# Fitting a nanobody to an acidic protein surface

How do you get a grip on a surface that is rich in carboxylates and offers little exposed hydrocarbon? Acidic side chains are well solvated, so a binder that covers them must make up for the water it displaces. That is our problem with the DUF7344 domain-containing protein from Haladaptatus, at a site made of loops, short strands and the edges of helices.

Here is the target: MPTLDNIDTPAPSVIFSTLASSRRRLVLRQLIEHGPSLTVPTLAERIADQQSDTDQRRVFAQLHHSHLPKLEDSGIVRIEGDCVTLEEHADAIEPYLLLAERYDSMHEK

And here is the starting nanobody, a VHH of 115 residues: QVQLVESGGGLVQAGGSLRLSCAASGFTISKKLAAWYRQAPGKEREWVAAIFGKSNYPKYADSVKGRFTISRDNAKNTVYLQMNSLKPEDTAVYYCYVGDYKEYWGQGTQVTVSA

Modelled complex:
């Protein structure tokens, strides 16, 4: 059976769905740049700071109930207790993430 | 009870090498993600390197690629960080990390790189 380290490319709909949320894009950037395993509280704190959303509890709830399960269902992260870990070779999504981030900066206020 | 103990830090001249060790007890590391972080005075802790539990696939922060090598010895239940071509900017306390059901951190070992 194939493993996650195979070169299987996610379907375009999976890629688009995963990257559709700025919150999920920030989660992925955090894991790529700051360590492939971070806790949900740490992610919530950093995302709240970056998006000028001072309510870390609301960010935590959104991550826990929506964004992280979607990332896990896509096979991009694994969740064990408090720890969110980037899957092996999941950086294959990074070129798509870079494009989406470039588009974000074009639309900054 | 999980315990992580780092060793191998010290003072070294720029261009030199050090090998850090992180001995785990209370669980086996062979299937866990293990990593090294570092924290310089007045700075946030930053990720340095990780080794995935399933495949032993390594990942590195850009600032250390080509100079540092993470490895694991399952028989000794130990993770290593080989640090070559050290720079003064590598001066920090280095922490061993394991992401399992919860986070586990070692006590840290000081690495000081003099010019």

Numbering runs sequentially along each chain and follows no antibody scheme. Every structure and outcome you will see is a computed prediction, untested at the bench.

At the outset, the binder's Leu33, Trp47 and Ala50 gather around target Pro36. Its CDR2 faces the target from Leu86 to Asp91, while CDR3 reaches Ser37, Thr39 and the turn at Gly81. Each round alters the current lead, the best design so far, and is judged against it.

## 1. p.Lys102Tyr

We begin with p.Lys102Tyr in CDR3, where the lysine only grazes target Cys83. The modelled interface after this substitution is plausibly much less stable. No reliable pose emerges, and so faint a contact hardly explains the loss. Perhaps the positive charge helps near an acidic surface. We keep the starting design.

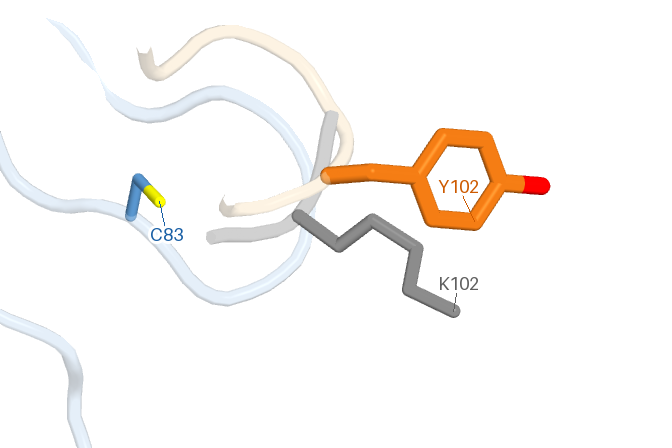
The p.Lys102Tyr variant laid onto the earlier pose near Cys83, with the old side chain gray, the new one orange and target residues blue. Throughout, dashed lines are the polar contacts of just the one model drawn; the discussion ignores those that don't recur across predictions.

## 2. p.Tyr101Gly

Next door, binder Tyr101 rests on target Gly81 and forms a backbone-to-backbone hydrogen bond with Asp82. The predicted effect of p.Tyr101Gly on affinity is strongly detrimental. The variant has no trustworthy placement, so we drop it. Glycine may loosen the loop in this particular design, but that does not establish a need for the ring.

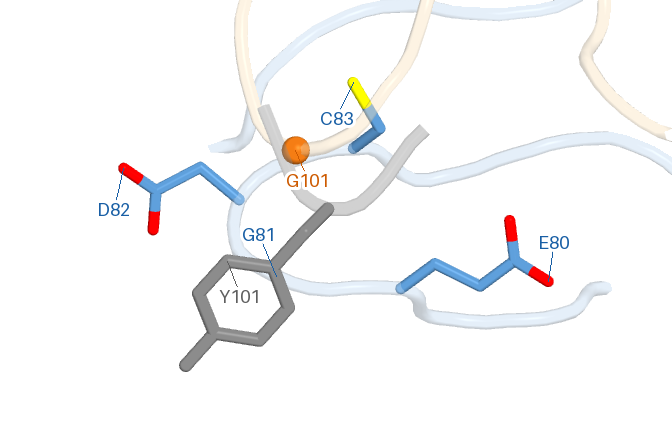
Position 101 with p.Tyr101Gly, beside target Glu80, Gly81, Asp82 and Cys83.

## 3. p.Tyr57Gln

Now to CDR2, where Tyr57 has no consistent contact with the target. When you put p.Tyr57Gln into the binder, predicted affinity falls sharply. The pose becomes uncertain, and there is no lost contact at this residue to blame. The ring might support the shape of its loop. Tyrosine stays.

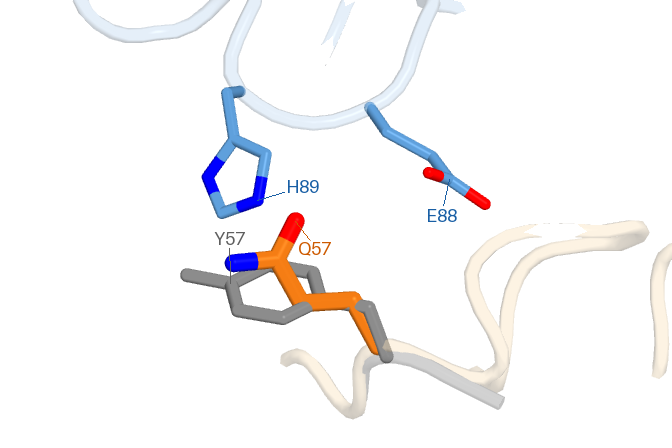
The p.Tyr57Gln variant overlaid on the earlier pose, near target Glu88 and His89.

## 4. p.Phe52Asn and p.Asp100Arg

Here p.Phe52Asn replaces a ring lying against target Leu86, Glu87 and Glu88, while p.Asp100Arg reverses a negative charge close to target Glu80. For this variant, the computed strength of binding shrinks dramatically. No dependable pose remains. Losing the ring could be costly, but we cannot divide the blame between the substitutions, and neither is kept.

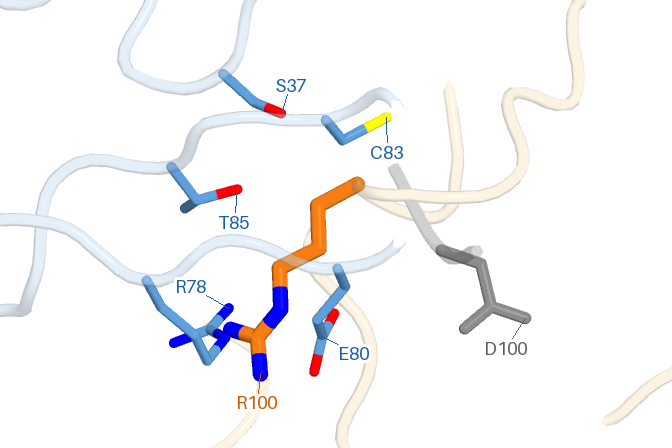
The p.Asp100Arg substitution laid onto the earlier pose, among target Ser37, Arg78, Glu80, Cys83 and Thr85.

## 5. p.Gly53Pro

Gly53, in CDR2, makes no lasting contact with the target. On this prediction, p.Gly53Pro would make binding stronger. The proline makes no steady contact either, so any benefit is probably indirect. Its ring restricts the backbone and may hold the loop closer to its bound shape. This variant becomes the current lead.

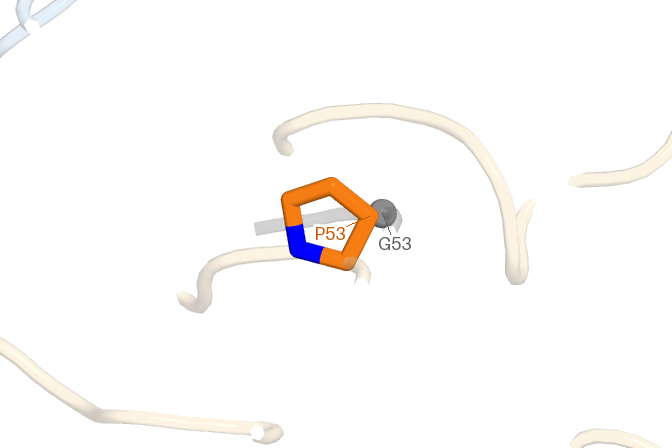
The p.Gly53Pro substitution, with no target residue close enough to be drawn.

## 6. p.Lys54Tyr

The neighbouring binder residue, Lys54, just brushes target Glu88. The predicted outcome of p.Lys54Tyr for engagement of the target is a large loss, with no convincing pose. As in round 1, a peripheral lysine may be supplying longer-range attraction, or tyrosine may simply fit badly. We retain Lys54.

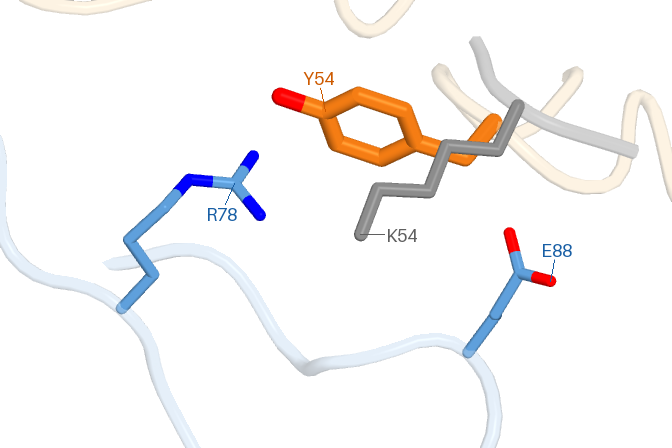
The p.Lys54Tyr variant superposed on the earlier pose, near target Arg78 and Glu88.

## 7. p.Asp100Arg

Now p.Asp100Arg comes alone, replacing the binder aspartate that sits near the like charge of target Glu80. The resulting interface is plausibly less stable in the model. Arginine scarcely reaches Glu80 and Cys83 and forms no salt bridge. Meanwhile, binder Tyr37 and Tyr97 lose their hydrogen bonds to the backbone of target His34 and Ser37, respectively. The longer side chain may shift the binder's seating, so Asp100 stays.

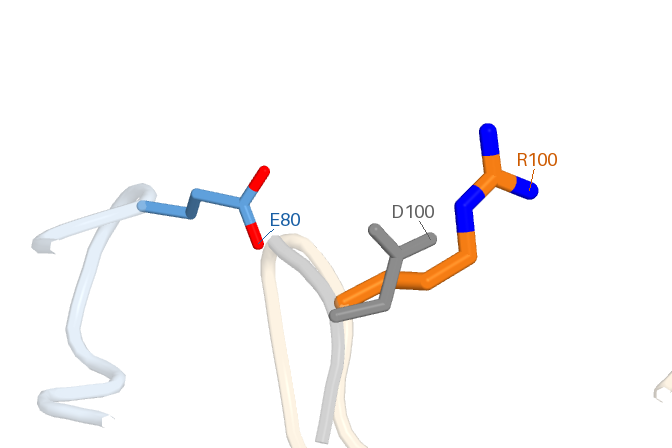
Position 100 with p.Asp100Arg, beside target Glu80.

## 8. p.Tyr57Phe

In the current lead, Tyr57 lightly touches target Asp91, and p.Tyr57Phe removes only its hydroxyl. The expected effect on affinity is detrimental. Phenylalanine settles against target Glu88, while binder Tyr101 loses its packing on target Glu80. Taken with round 3, this suggests that both ring and hydroxyl are useful beside these acids. We keep the tyrosine.

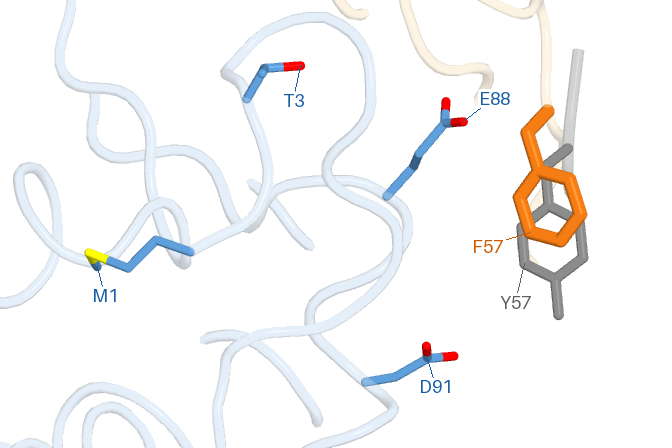
The p.Tyr57Phe substitution with target Met1, Thr3, Glu88 and Asp91.

## 9. p.Ser55Asp

Ser55, in CDR2, hydrogen-bonds to target Glu88. When you put p.Ser55Asp into the binder, predicted affinity roughly holds. The aspartate bonds to Glu88 through the backbone, which may offset bringing like charges together. Binder Tyr37 also loses its bond to the target's His34 backbone. With no clear gain, the current lead stands.

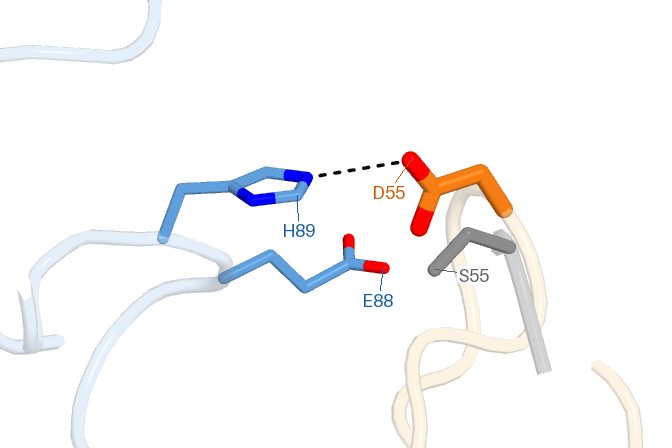
The p.Ser55Asp substitution beside target Glu88 and His89.

## 10. p.Leu33Arg

We move to CDR1, where Leu33 packs against target Pro36 and Thr85. For the p.Leu33Arg variant, the predicted strength of binding shrinks severely. The binder cannot be placed with confidence. A long, charged side chain probably suits this uncharged patch poorly, however acidic the wider surface is. The substitution is discarded.

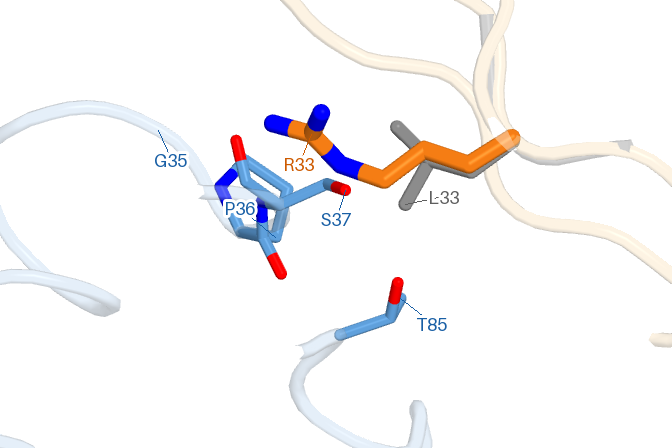
The p.Leu33Arg variant laid onto the earlier pose, near target Gly35, Pro36, Ser37 and Thr85.

## 11. p.Tyr101Phe

Binder Tyr101 now lies against target Glu80 and Gly81, with its backbone still bonded to that of Asp82. On this prediction, p.Tyr101Phe would make binding much weaker. No reliable pose survives. A wholly nonpolar ring may be unwelcome at this acidic turn, though the contacts do not explain so large an effect. The current lead is unchanged.

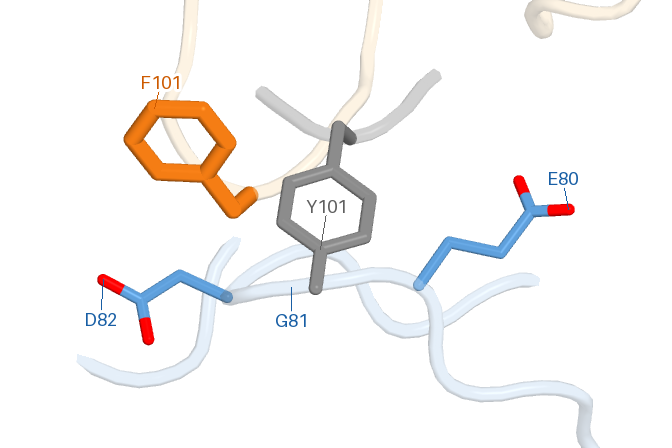
The p.Tyr101Phe substitution beside target Glu80, Gly81 and Asp82.

## 12. p.Tyr101Gly

We revisit p.Tyr101Gly, now with Pro53 in the binder, removing the ring that covers target Glu80 and Gly81. The predicted outcome for engagement is essentially no change. The packing disappears, but the backbone bond to target Asp82 remains and may be what matters most here. The contrast with round 2 suggests that Pro53 makes the binder more tolerant, although the contacts do not show how. Glycine is not adopted.

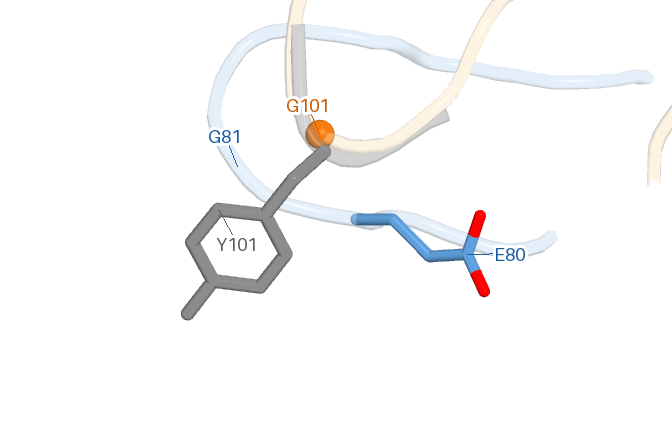
The p.Tyr101Gly substitution near target Glu80 and Gly81.

## 13. p.Ser55Arg

Back in CDR2, p.Ser55Arg replaces the serine that hydrogen-bonds to target Glu88. The computed interface is plausibly less stable. Arginine makes only glancing contact with Glu88, and the hydrogen bond is gone. Since aspartate was tolerated, a short side chain seems to matter more here than an opposite charge. Serine remains.

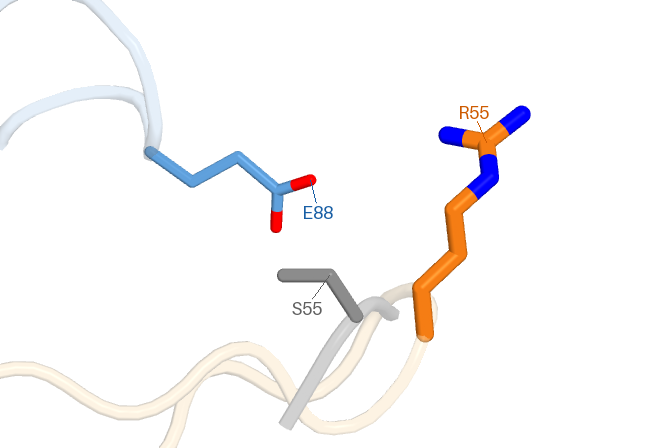
The p.Ser55Arg substitution next to target Glu88.

## 14. p.Phe52Trp and p.Asp100Lys

In this round, p.Phe52Trp enlarges the binder ring resting on target Pro36, Glu87 and Glu88, and p.Asp100Lys reverses the charge near target Glu80. Their predicted joint effect on affinity is strongly detrimental. Tryptophan adds packing on target Leu86 and a hydrogen bond to its backbone, while lysine barely reaches Glu80 and Cys83. Those contacts do not account for the loss. Round 7 makes the lysine a suspect, but neither substitution is isolated, and both are dropped.

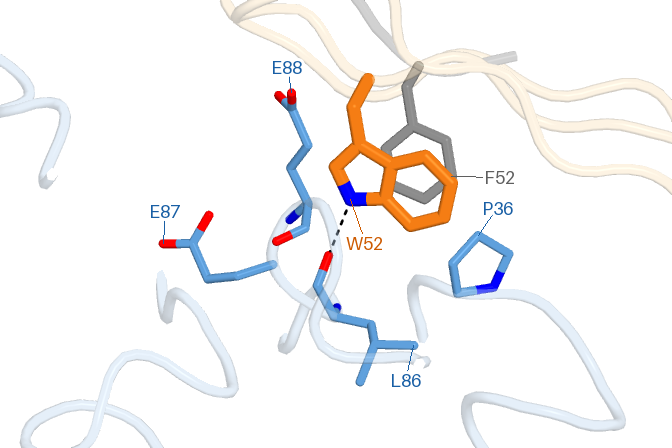
The p.Phe52Trp substitution against target Pro36, Leu86, Glu87 and Glu88.

## 15. p.Phe52Tyr

Take that same phenylalanine, on target Pro36, Glu87 and Glu88, and add a hydroxyl. When you put p.Phe52Tyr into the binder, predicted affinity rises. Tyrosine keeps the existing packing, extends it to target Leu86 and hydrogen-bonds to that residue's backbone. It probably benefits from satisfying a polar backbone group with little extra bulk. Tyr52 joins Pro53 in the current lead.

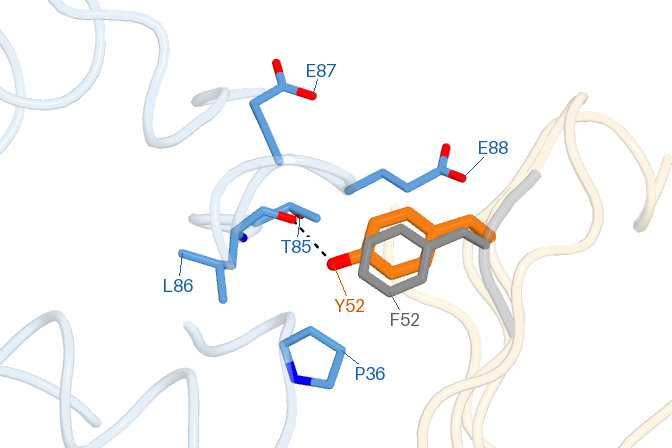
The p.Phe52Tyr substitution with target Pro36, Thr85, Leu86, Glu87 and Glu88.

## 16. p.Tyr101Gly

With Tyr52 in place, p.Tyr101Gly again removes the binder ring from target Glu80 and Gly81. For this variant, the modelled strength of binding persists at about the same level. The backbone bond to target Asp82 survives, supporting the idea that the ring is dispensable in this setting. Nothing is clearly gained, so Tyr101 stays.

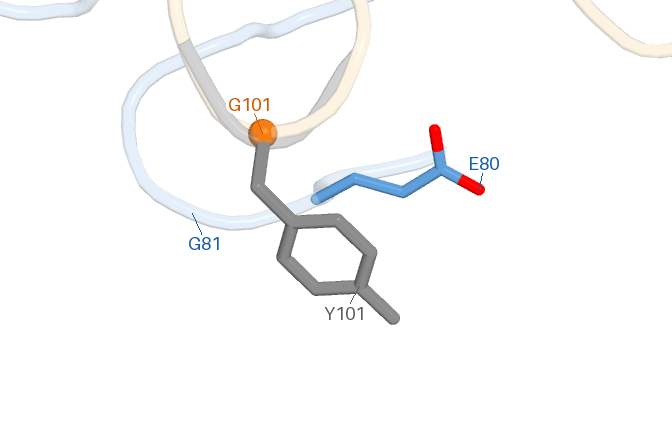
Position 101 with p.Tyr101Gly, alongside target Glu80 and Gly81.

## 17. p.Leu33Val and p.Tyr101His

Here p.Leu33Val shortens the binder side chain on target Pro36, and p.Tyr101His changes the ring on target Glu80 and Gly81. On this prediction, the pair would make binding stronger. Valine packs against target Ser37 instead, while histidine preserves the packing and the backbone bond to Asp82. Elsewhere, binder Tyr57 gains a hydrogen bond to target Asp91, and binder Tyr97 loses one to Ser37 but keeps its bond to that residue's backbone. Smaller side chains may let the binder settle better, though we cannot credit either alone. Both enter the current lead.

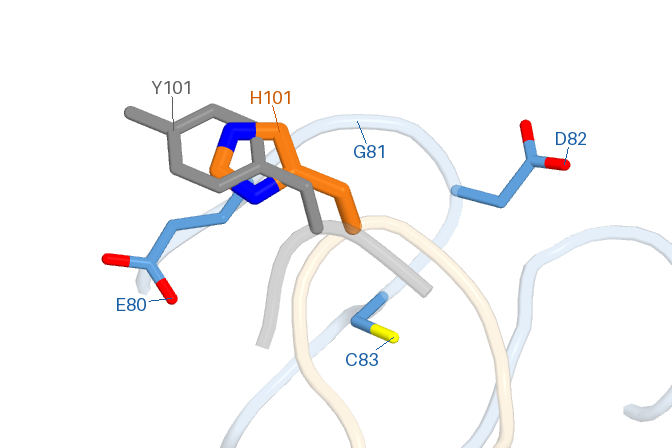
The p.Tyr101His substitution beside target Glu80, Gly81, Asp82 and Cys83.

## 18. p.Tyr97Val

Tyr97, in CDR3, packs on target Ser37 and hydrogen-bonds to its backbone. The predicted outcome of p.Tyr97Val for engagement is a large loss. Valine makes no stable contact, binder His101 leaves target Glu80 and Gly81, and binder Asp100 is no longer near Glu80. The tyrosine therefore seems to position the whole loop, and we keep it.

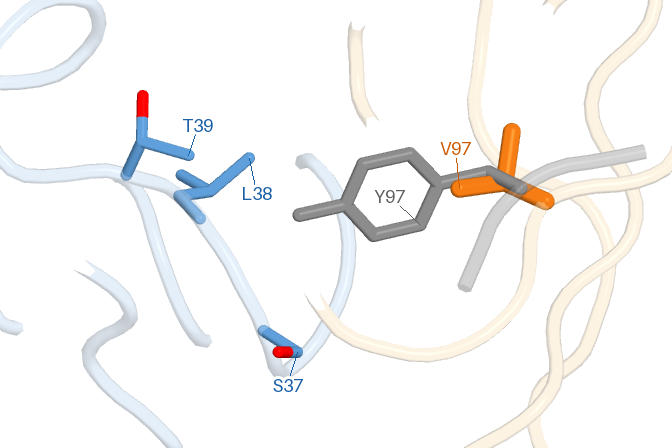
The p.Tyr97Val substitution near target Ser37, Leu38 and Thr39.

## 19. p.Tyr52Trp

Binder Tyr52 spans target Pro36, Leu86, Glu87 and Glu88 and bonds to the Leu86 backbone. The modelled interface after p.Tyr52Trp is plausibly less stable. Tryptophan retains all of these contacts, while binder Val33 gains packing on target Thr85 and binder Tyr97 regains a hydrogen bond to Ser37. The contacts thus leave the decline unexplained, although the larger ring may fit with some strain. Tyrosine stays.

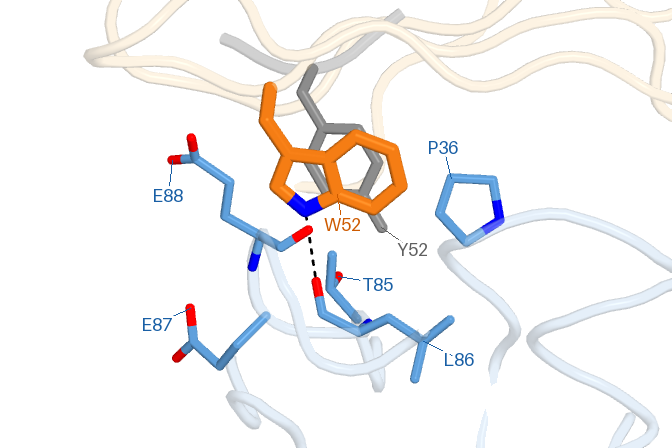
The p.Tyr52Trp substitution with target Pro36, Thr85, Leu86, Glu87 and Glu88.

## What this target asks of a binder

The best design comes from round 17 and carries p.Leu33Val, p.Phe52Tyr, p.Gly53Pro and p.Tyr101His. It is predicted to bind far better than the starting nanobody, with a confidently modelled interface.

Its sequence is: QVQLVESGGGLVQAGGSLRLSCAASGFTISKKVAAWYRQAPGKEREWVAAIYPKSNYPKYADSVKGRFTISRDNAKNTVYLQMNSLKPEDTAVYYCYVGDHKEYWGQGTQVTVSA

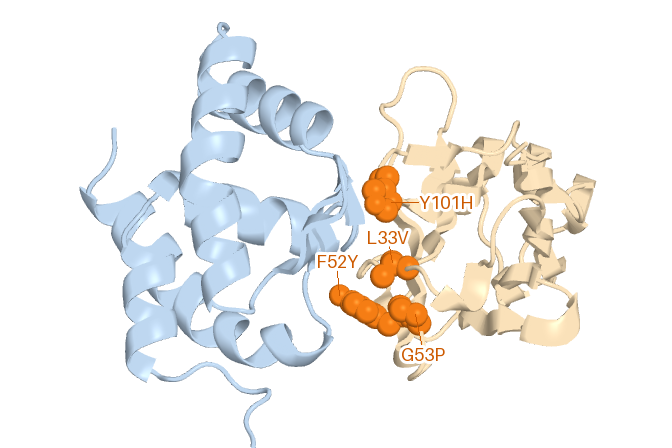
The final complex, with the target pale blue, the binder pale orange and the side chains that differ from the start as orange spheres.

The predictions favor tyrosines that both pack and hydrogen-bond: binder Tyr52 at the target's Leu86 backbone, Tyr97 at Ser37, and Tyr57 at Glu88 and Asp91. They favor proline at binder position 53, a short polar residue at 55 and a compact hydrophobic one at 33. At 101, the backbone bond to target Asp82 is the common thread, and histidine does well there in company with Val33.

Around these, binder Tyr37, Trp47 and Ala50 hold the target loop from His34 to Pro36, and Glu103 rests on target Thr39. Binder Lys32 and Lys59 form salt bridges with target Glu80 and Asp91, respectively. None of these supporting positions was varied.

The predictions argue against phenylalanine at binder positions 57 and 101, tryptophan at 52, valine at 97, and trading Lys54 or Lys102 for tyrosine. They also discourage adding positive charge just because the target is acidic, since arginine fares worse at 33, 55 and 100. On this surface, they favor keeping the existing lysines and placing well-sized polar rings where they can reach a hydrogen-bond partner.